# Editing a nanobody against PhoU

The target is the phosphate-specific transport system accessory protein PhoU from Sphingomonadaceae.

Target sequence: MNGDAKHTVTAFDDELEALRANILELGWRTSLAMTDAISALENRDQALARQVVTADRETDRLAAEVEAAAVNIIARRAPMADDLRVLVSAIKIAALLERTADYAKNIARRVPSITAKFPKKLRMVIGEMNDAAQAMLSDVVKAYAEADVALANEVCVRDDAVDDMHEALTAMLIEFMIESPDQISQAAHLLFVSKHLERIGDQATNIAEMVSYMATGEQPRIRDTGPDRLAA

Starting nanobody, numbered sequentially: EVKLVESGGGLVQPGGSLRLSCAASGSIRPFFPMGWYRQTPGKQRDLVADINYFGITNYGDSVKGRFTISRDNTKNTVYLQMNSLKPEDTAVYYCYGRYGKELDYWGQGTQVTVSS

Folding the sequences together gives this model.
Amino acid sequence: MNGDAKHTVTAFDDELEALRANILELGWRTSLAMTDAISALENRDQALARQVVTADRETDRLAAEVEAAAVNIIARRAPMADDLRVLVSAIKIAALLERTADYAKNIARRVPSITAKFPKKLRMVIGEMNDAAQAMLSDVVKAYAEADVALANEVCVRDDAVDDMHEALTAMLIEFMIESPDQISQAAHLLFVSKHLERIGDQATNIAEMVSYMATGEQPRIRDTGPDRLAA
Amino acid sequence: EVKLVESGGGLVQPGGSLRLSCAASGSIRPFFPMGWYRQTPGKQRDLVADINYFGITNYGDSVKGRFTISRDNTKNTVYLQMNSLKPEDTAVYYCYGRYGKELDYWGQGTQVTVSS
């Protein structure tokens, strides 16, 4: 009696689980890129930086795979509104994760421009920013996988800390430029690094809003961040 | 070279508890999934529990509610708290981690024996 219905439901559930698994892998690869980019920056490790840039191709491919799979499911299965929200949210979350990995790649691209070891104070704040952004990303990917709106909302609150660190680092870099004018070029690159980390925090909050949309149907608020949402 | 090193196995009475740990050496980069399989002689390895980088867990039916898996990504270490142990839990417990698409790592195994 229910053999066809059972197989249809199982196949759809399997497709949704495969989509979710690819998003989780994309999140994991993004986290590795962030770790490696900052390590390469701190150690002036150009070989590691090149590996981060090269590995970004896999994050691009995986995000495209998620989009293609979700579109294919929509076209074949005409999902109901709740399932359609899951599929649309998966597309947007994959794009946001790919953009996050792109910011990590852009940090890695600045490594050749760091020609001398920069002061311990600056390294500590950059490390703390990366740790905070990584924790936000990890929690929001977990919130996606578990449909945990409370955790997603908590991630949005934590973005203020990343923004505050960016402001503090900006002030510190200005002082560094005044004290060491011969290092203005690398200090400017570190300011871009700080901005990329702040943008990663923004992406985590955008993902959190998509988690809330997926779970509740309430339209996400569109943050007005202006043209800096583009890379660089 | 990456190695997975288990610890915490041993002999315990039924109803007792053990805590297994498994640490990766040779790399500090976190695995995507880490976890535990167990094997009795002459049988296939069975999933006990796994946990991915984001803390999402999966348990074998026979251990659900009794075992708790956790991980510390900064130490690339996974833990298995085993409570309410039964003689059926007697096995060699293997740590497992996947790194990248094709890099599966297995530990040497640790013996857990539950008997009176």

Every structure and effect on binding described here is a computed prediction, with no experiment behind it.

## The aromatic residues of CDR1 and CDR2

The first variant combines N52I and F54H. The binder's Asn52 only grazes the target's Leu24, while Phe54 rests against target Leu24, Gly27, Trp28, Ser138 and Val141. It ranks far worse than the start, and no reliable pose emerges. A smaller, polar histidine may suit this largely nonpolar patch poorly, though N52I could also contribute.

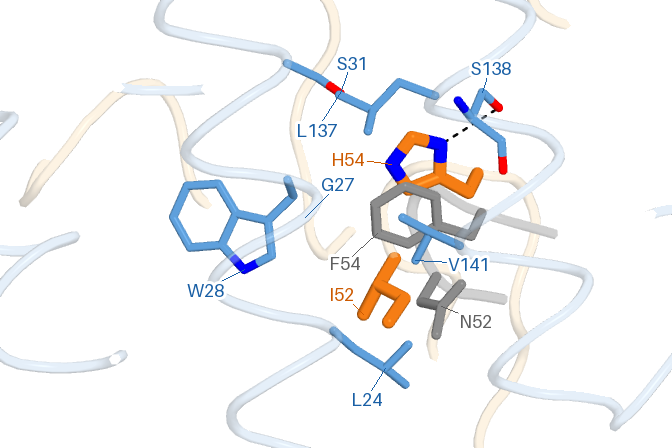
F54H and N52I near target Leu24, Trp28 and Val141, with old side chains gray, new ones orange and target residues blue. Each close-up shows one of several predicted models, with close polar atoms joined by dashes; the text counts only contacts that most of the models share.

Next come F32W and F54Y, where the binder's Phe32 lies against target Leu24, Glu25 and Trp28. This pair ranks far worse, with no dependable pose. Both edits enlarge a ring that is already packed, so crowding is plausible.

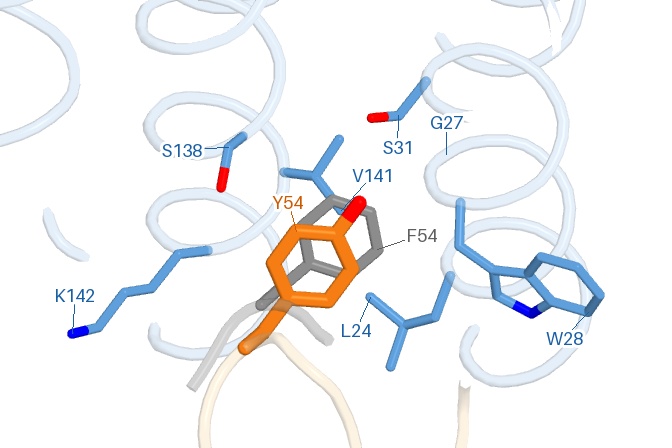
F54Y among target Leu24, Gly27, Trp28, Ser138 and Val141.

F32L, Y53F and K101R change the binder's Phe32 along with Tyr53, which leans on target Trp28 and Ser31, and Lys101, which brushes target Glu25. The ranking is far worse. Without a trustworthy pose, contacts cannot show which edit is responsible.

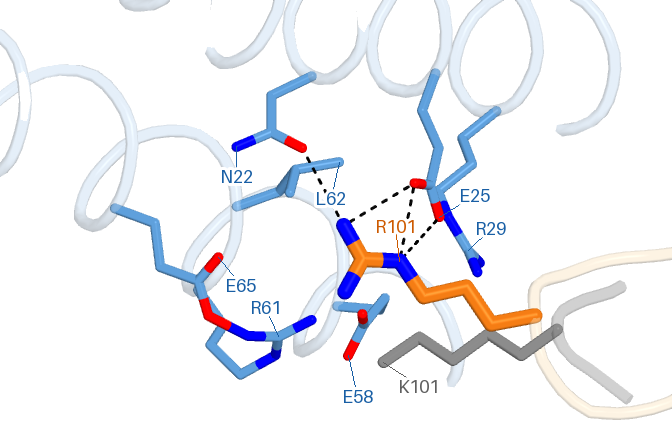
K101R near target Asn22, Glu25 and Glu65.

## Loop residues beside the contact patch

P33L in CDR1 and E102D in CDR3 replace binder residues that make no steady contact with the target. The variant ranks far better and becomes the current lead, so both edits carry forward. Neither new residue holds a contact either. Replacing a rigid proline may let CDR1 settle differently, but that is a guess, and the edits are not tested separately.

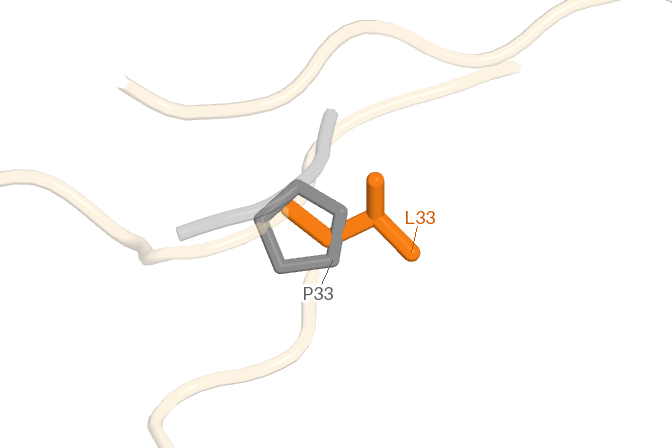
P33L, with no target residue close enough to draw.

Y53F is now paired with G100L, at a binder glycine that skims target Glu25, Trp28 and Arg29. This ranks worse than the current lead. Phe53 keeps the tyrosine's partners and Leu100 meets target Trp28, but the binder's Tyr99 loses its contact with target Leu32. Either the missing hydroxyl or a less flexible CDR3 could be the cost.

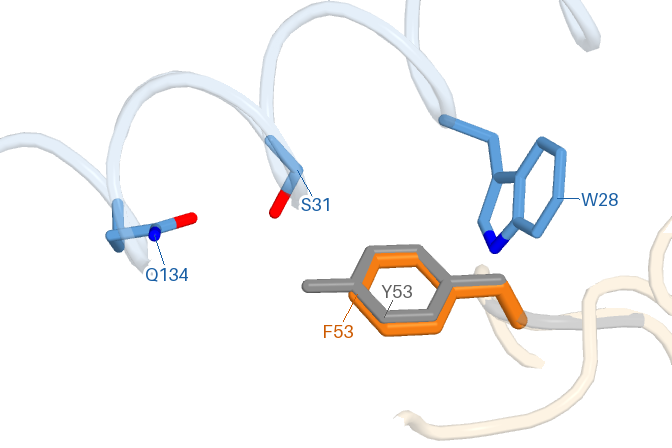
Y53F beside target Trp28, Ser31 and Gln134.

## Around the target's Trp28

F54D, Y99W and G100R alter the binder's Phe54 and Gly100, plus Tyr99, which sits against target Trp28 and Leu32. The variant ranks far worse and yields no credible pose. Burying aspartate's charge in the nonpolar Phe54 site is probably costly, although the bulkier CDR3 may matter too.

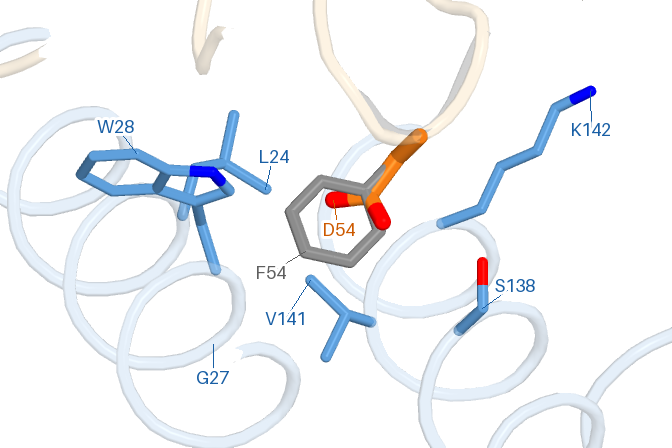
F54D near target Leu24, Trp28 and Val141, with the variant laid onto the earlier design's pose.

R29K, F31L and F32L all fall in CDR1. In the current lead, the binder's Arg29 forms a salt bridge with target Asp36, Phe31 grazes target Trp28, and Phe32 contacts target Leu24 and Trp28. The ranking is about the same, and the edits are not kept.

Lys29 preserves the salt bridge and adds packing on target Leu32. Leu31 remains peripheral, and the binder's Leu32 stays on Trp28 while trading Leu24 for Glu25. Elsewhere, binder Ile56 gains target Lys142, but Lys101 sits near the like charge of target Arg61. Gains and losses may cancel.

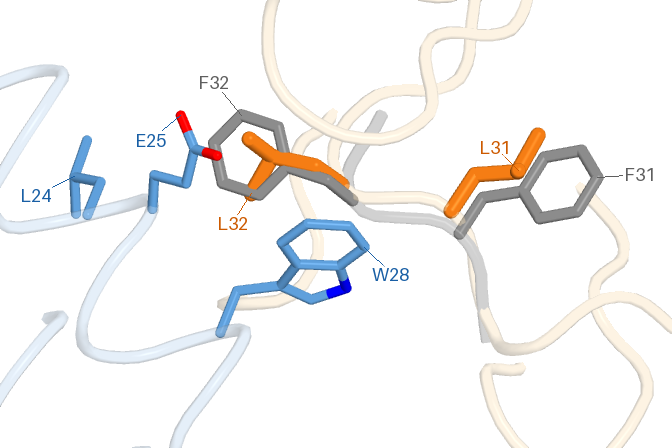
F32L and F31L beside target Leu24, Glu25 and Trp28.

F31Y, F32L and Y99S together change three binder rings that border target Trp28. The result ranks far worse, with no reliable pose. Since F32L was just tolerated, suspicion falls on the added hydroxyl at 31 or the lost ring at 99.

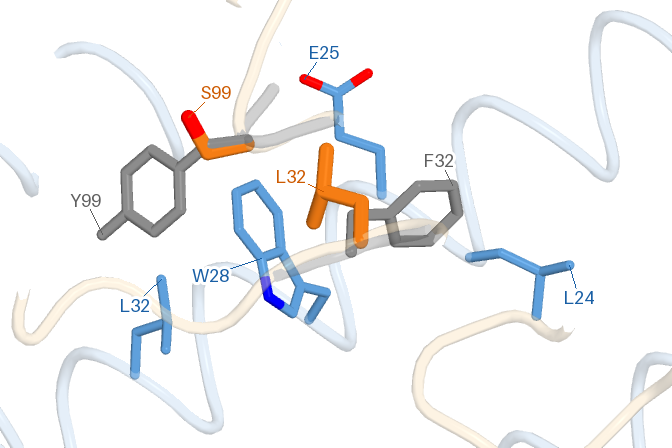
F32L and Y99S near target Trp28 and Leu32, with the variant laid onto the earlier design's pose.

F31G with F32L revisits the same two CDR1 phenylalanines. It ranks far worse, and the pose is again uncertain. Although Phe31 hardly touches the target, a nonpolar side chain there may support the loop in a way that glycine cannot.

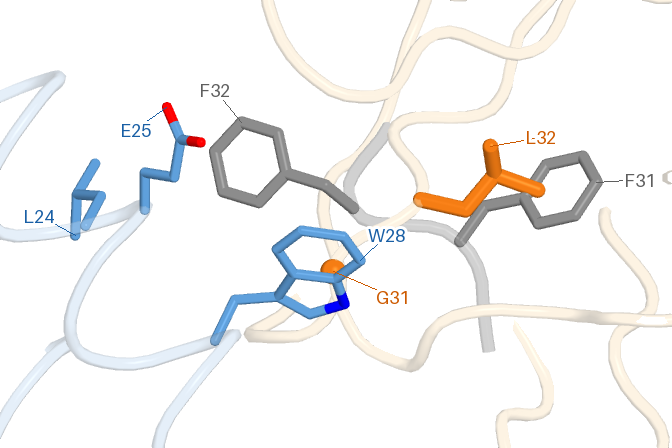
F32L and F31G near target Leu24, Glu25 and Trp28, with the variant laid onto the earlier design's pose.

F31L and Y99K replace the binder ring that grazes target Trp28 and the one that spans target Trp28 and Leu32. This variant ranks worse. Leu31 stays marginal and Lys99 reaches only Trp28. Binder Ile56 picks up target Lys142, and Lys101 hydrogen-bonds to target Asn22, but these evidently do not compensate. A flexible lysine probably covers the tryptophan less well than tyrosine does.

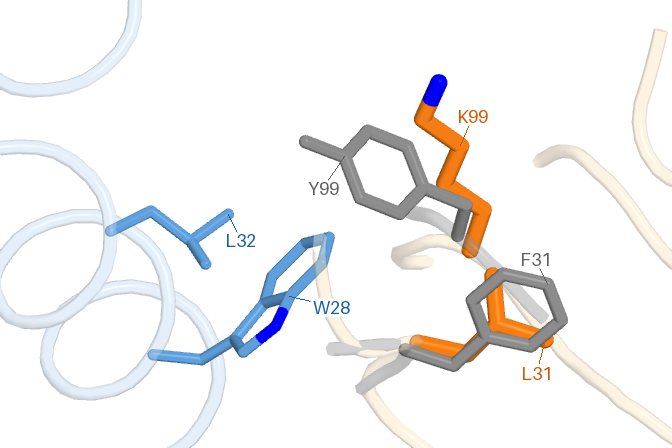
Y99K and F31L beside target Trp28 and Leu32.

F32S and G100Y remove the binder ring lying on target Leu24 and Trp28 and add one at the lightly touching glycine. The design ranks worse. Ser32 keeps only Trp28, Tyr100 settles against target Trp28 and Arg29, and binder Tyr99 slips off target Leu32. Serine offers little nonpolar surface, and the glycine may be needed for CDR3's shape.

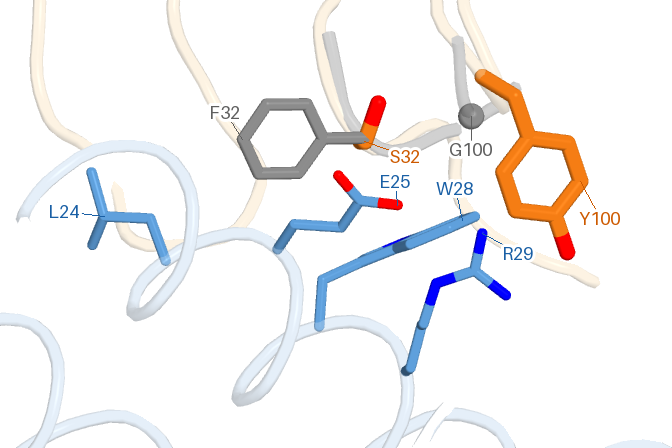
F32S and G100Y near target Leu24, Trp28 and Arg29.

## The Val141 patch and the polar edges

F54Y, I56V and Y99H change the binder's Phe54 in its nonpolar patch, Ile56 on target Leu24, and Tyr99 on target Trp28 and Leu32. The combination ranks far worse.

Tyr54 hydrogen-bonds to the backbone of target Gly27 and Trp28 and reaches Lys142, but no longer packs on Gly27 or Ser138. Val56 only skims target Arg20, Leu24 and Ala145, His99 keeps just Trp28, and binder Tyr53 leaves target Ser31. The new hydrogen bonds apparently do not repay the looser fit.

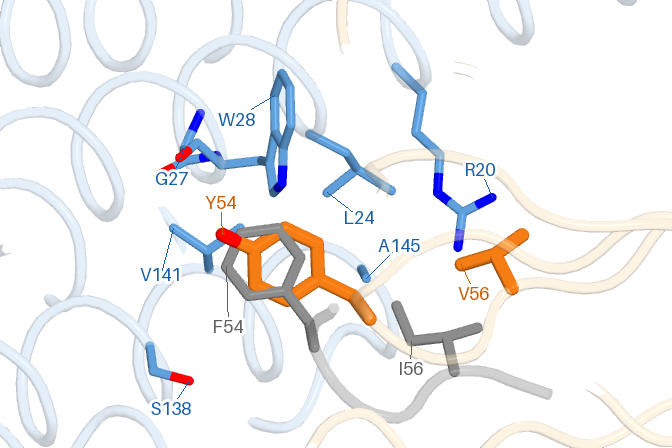
F54Y and I56V near target Leu24, Gly27, Trp28, Val141 and Ala145.

R29H, F32L and K101R replace the binder's salt-bridge partner for target Asp36, its ring on target Leu24 and Trp28, and its lysine near target Glu25. This variant ranks better and becomes the current lead, carrying all three edits forward.

His29 hydrogen-bonds to Asp36 and packs against it and target Leu32, while the binder's Leu32 lies on Glu25 and Trp28. Arg101 forms a salt bridge with target Glu65, hydrogen-bonds to target Asn22, and meets Glu25 through packing and a backbone hydrogen bond. Binder Ile56 gains target Lys142 and Glu146, though Tyr99 loses target Leu32.

Arginine's broad, charged tip plausibly suits this acidic edge. However, F32L and K101R ranked far worse alongside Y53F in the starting design, so any benefit seems to depend on context.

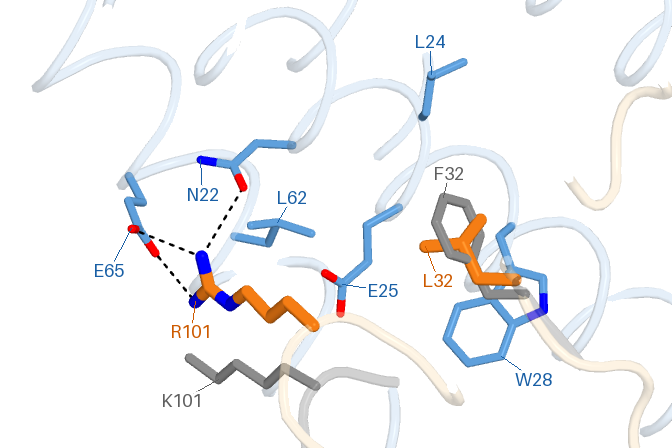
K101R and F32L near target Asn22, Glu25, Trp28 and Glu65.

P30A and F54L change the binder's Phe54 and Pro30, which makes a backbone hydrogen bond to target Trp28 and touches target Leu32. The pair ranks far worse than the current lead.

Ala30 keeps only the hydrogen bond. Leu54 contacts target Ser138, Val141 and Lys142 but abandons Leu24, Gly27 and Trp28. Binder Tyr53 exchanges packing on Ser31 for hydrogen bonds to the target backbone at Leu24 and Trp28, and His29 stops packing on Asp36. Leucine seems unable to span the patch as the flat ring does, though losing the proline may also hurt.

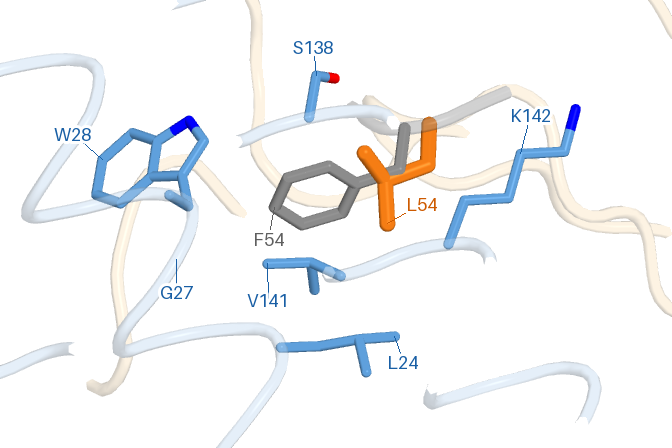
F54L among target Leu24, Trp28, Ser138, Val141 and Lys142.

F54I and G100S swap that same binder ring and the glycine that brushes target Glu25 and Trp28. The ranking is far worse. The pose shifts, leaving Ile54 without steady contact, while Ser100 touches Trp28. Binder Pro30 and Tyr53 lose target Leu32 and Ser31, respectively. A branched isoleucine probably cannot anchor CDR2 here, although G100S may share the blame.

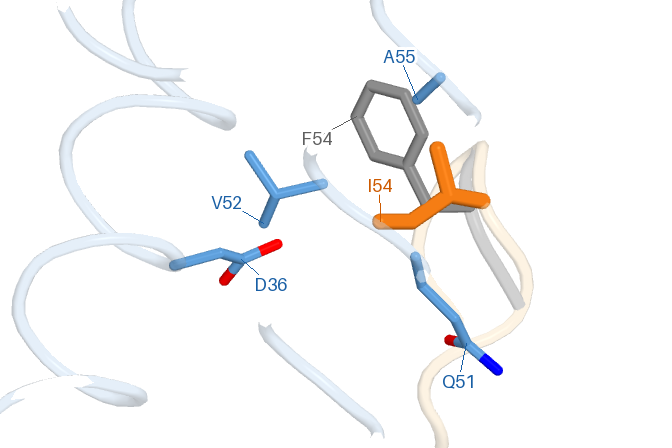
F54I with target Asp36, Gln51, Val52 and Ala55, the old binder laid onto the new pose.

## The interface as a whole

The best design carries R29H, F32L, P33L, K101R and E102D. It ranks far better than the start, and its interface is predicted with confidence.

Final sequence: EVKLVESGGGLVQPGGSLRLSCAASGSIHPFLLMGWYRQTPGKQRDLVADINYFGITNYGDSVKGRFTISRDNTKNTVYLQMNSLKPEDTAVYYCYGRYGRDLDYWGQGTQVTVSS

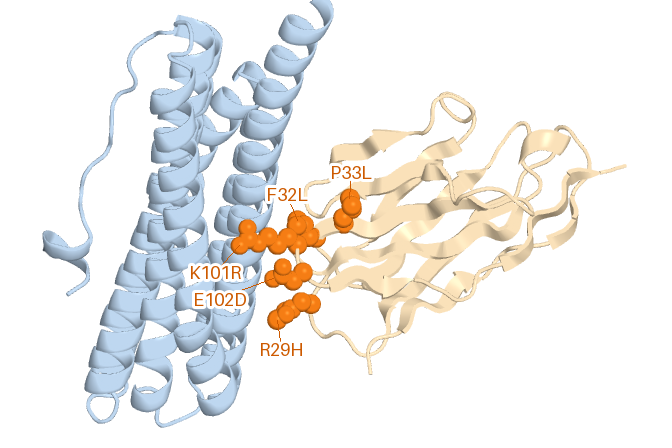
The final complex, with the target pale blue, the binder pale orange and side chains that differ from the start as orange spheres.

The predictions favor a binder that surrounds target Trp28 with Pro30, Leu32, Tyr53, Phe54 and Tyr99. Phenylalanine at 54 is the clearest preference, since its nonpolar ring reaches from target Leu24 across to Val141. Every variant replacing it ranks far worse, though each has other edits too. Binder position 32 accepts phenylalanine or leucine, and Ile56 adds packing on target Lys142 and Glu146.

At the edges, the predictions favor a hydrogen-bond donor at binder position 29 for target Asp36, and arginine at 101 for target Asn22, Glu25 and Glu65. Leu33 and Asp102 are worth keeping together despite making no steady contact. The changes to avoid appear to be replacing Phe54, Tyr99 or Gly100, removing the side chain at 31, and putting a small polar residue at 32.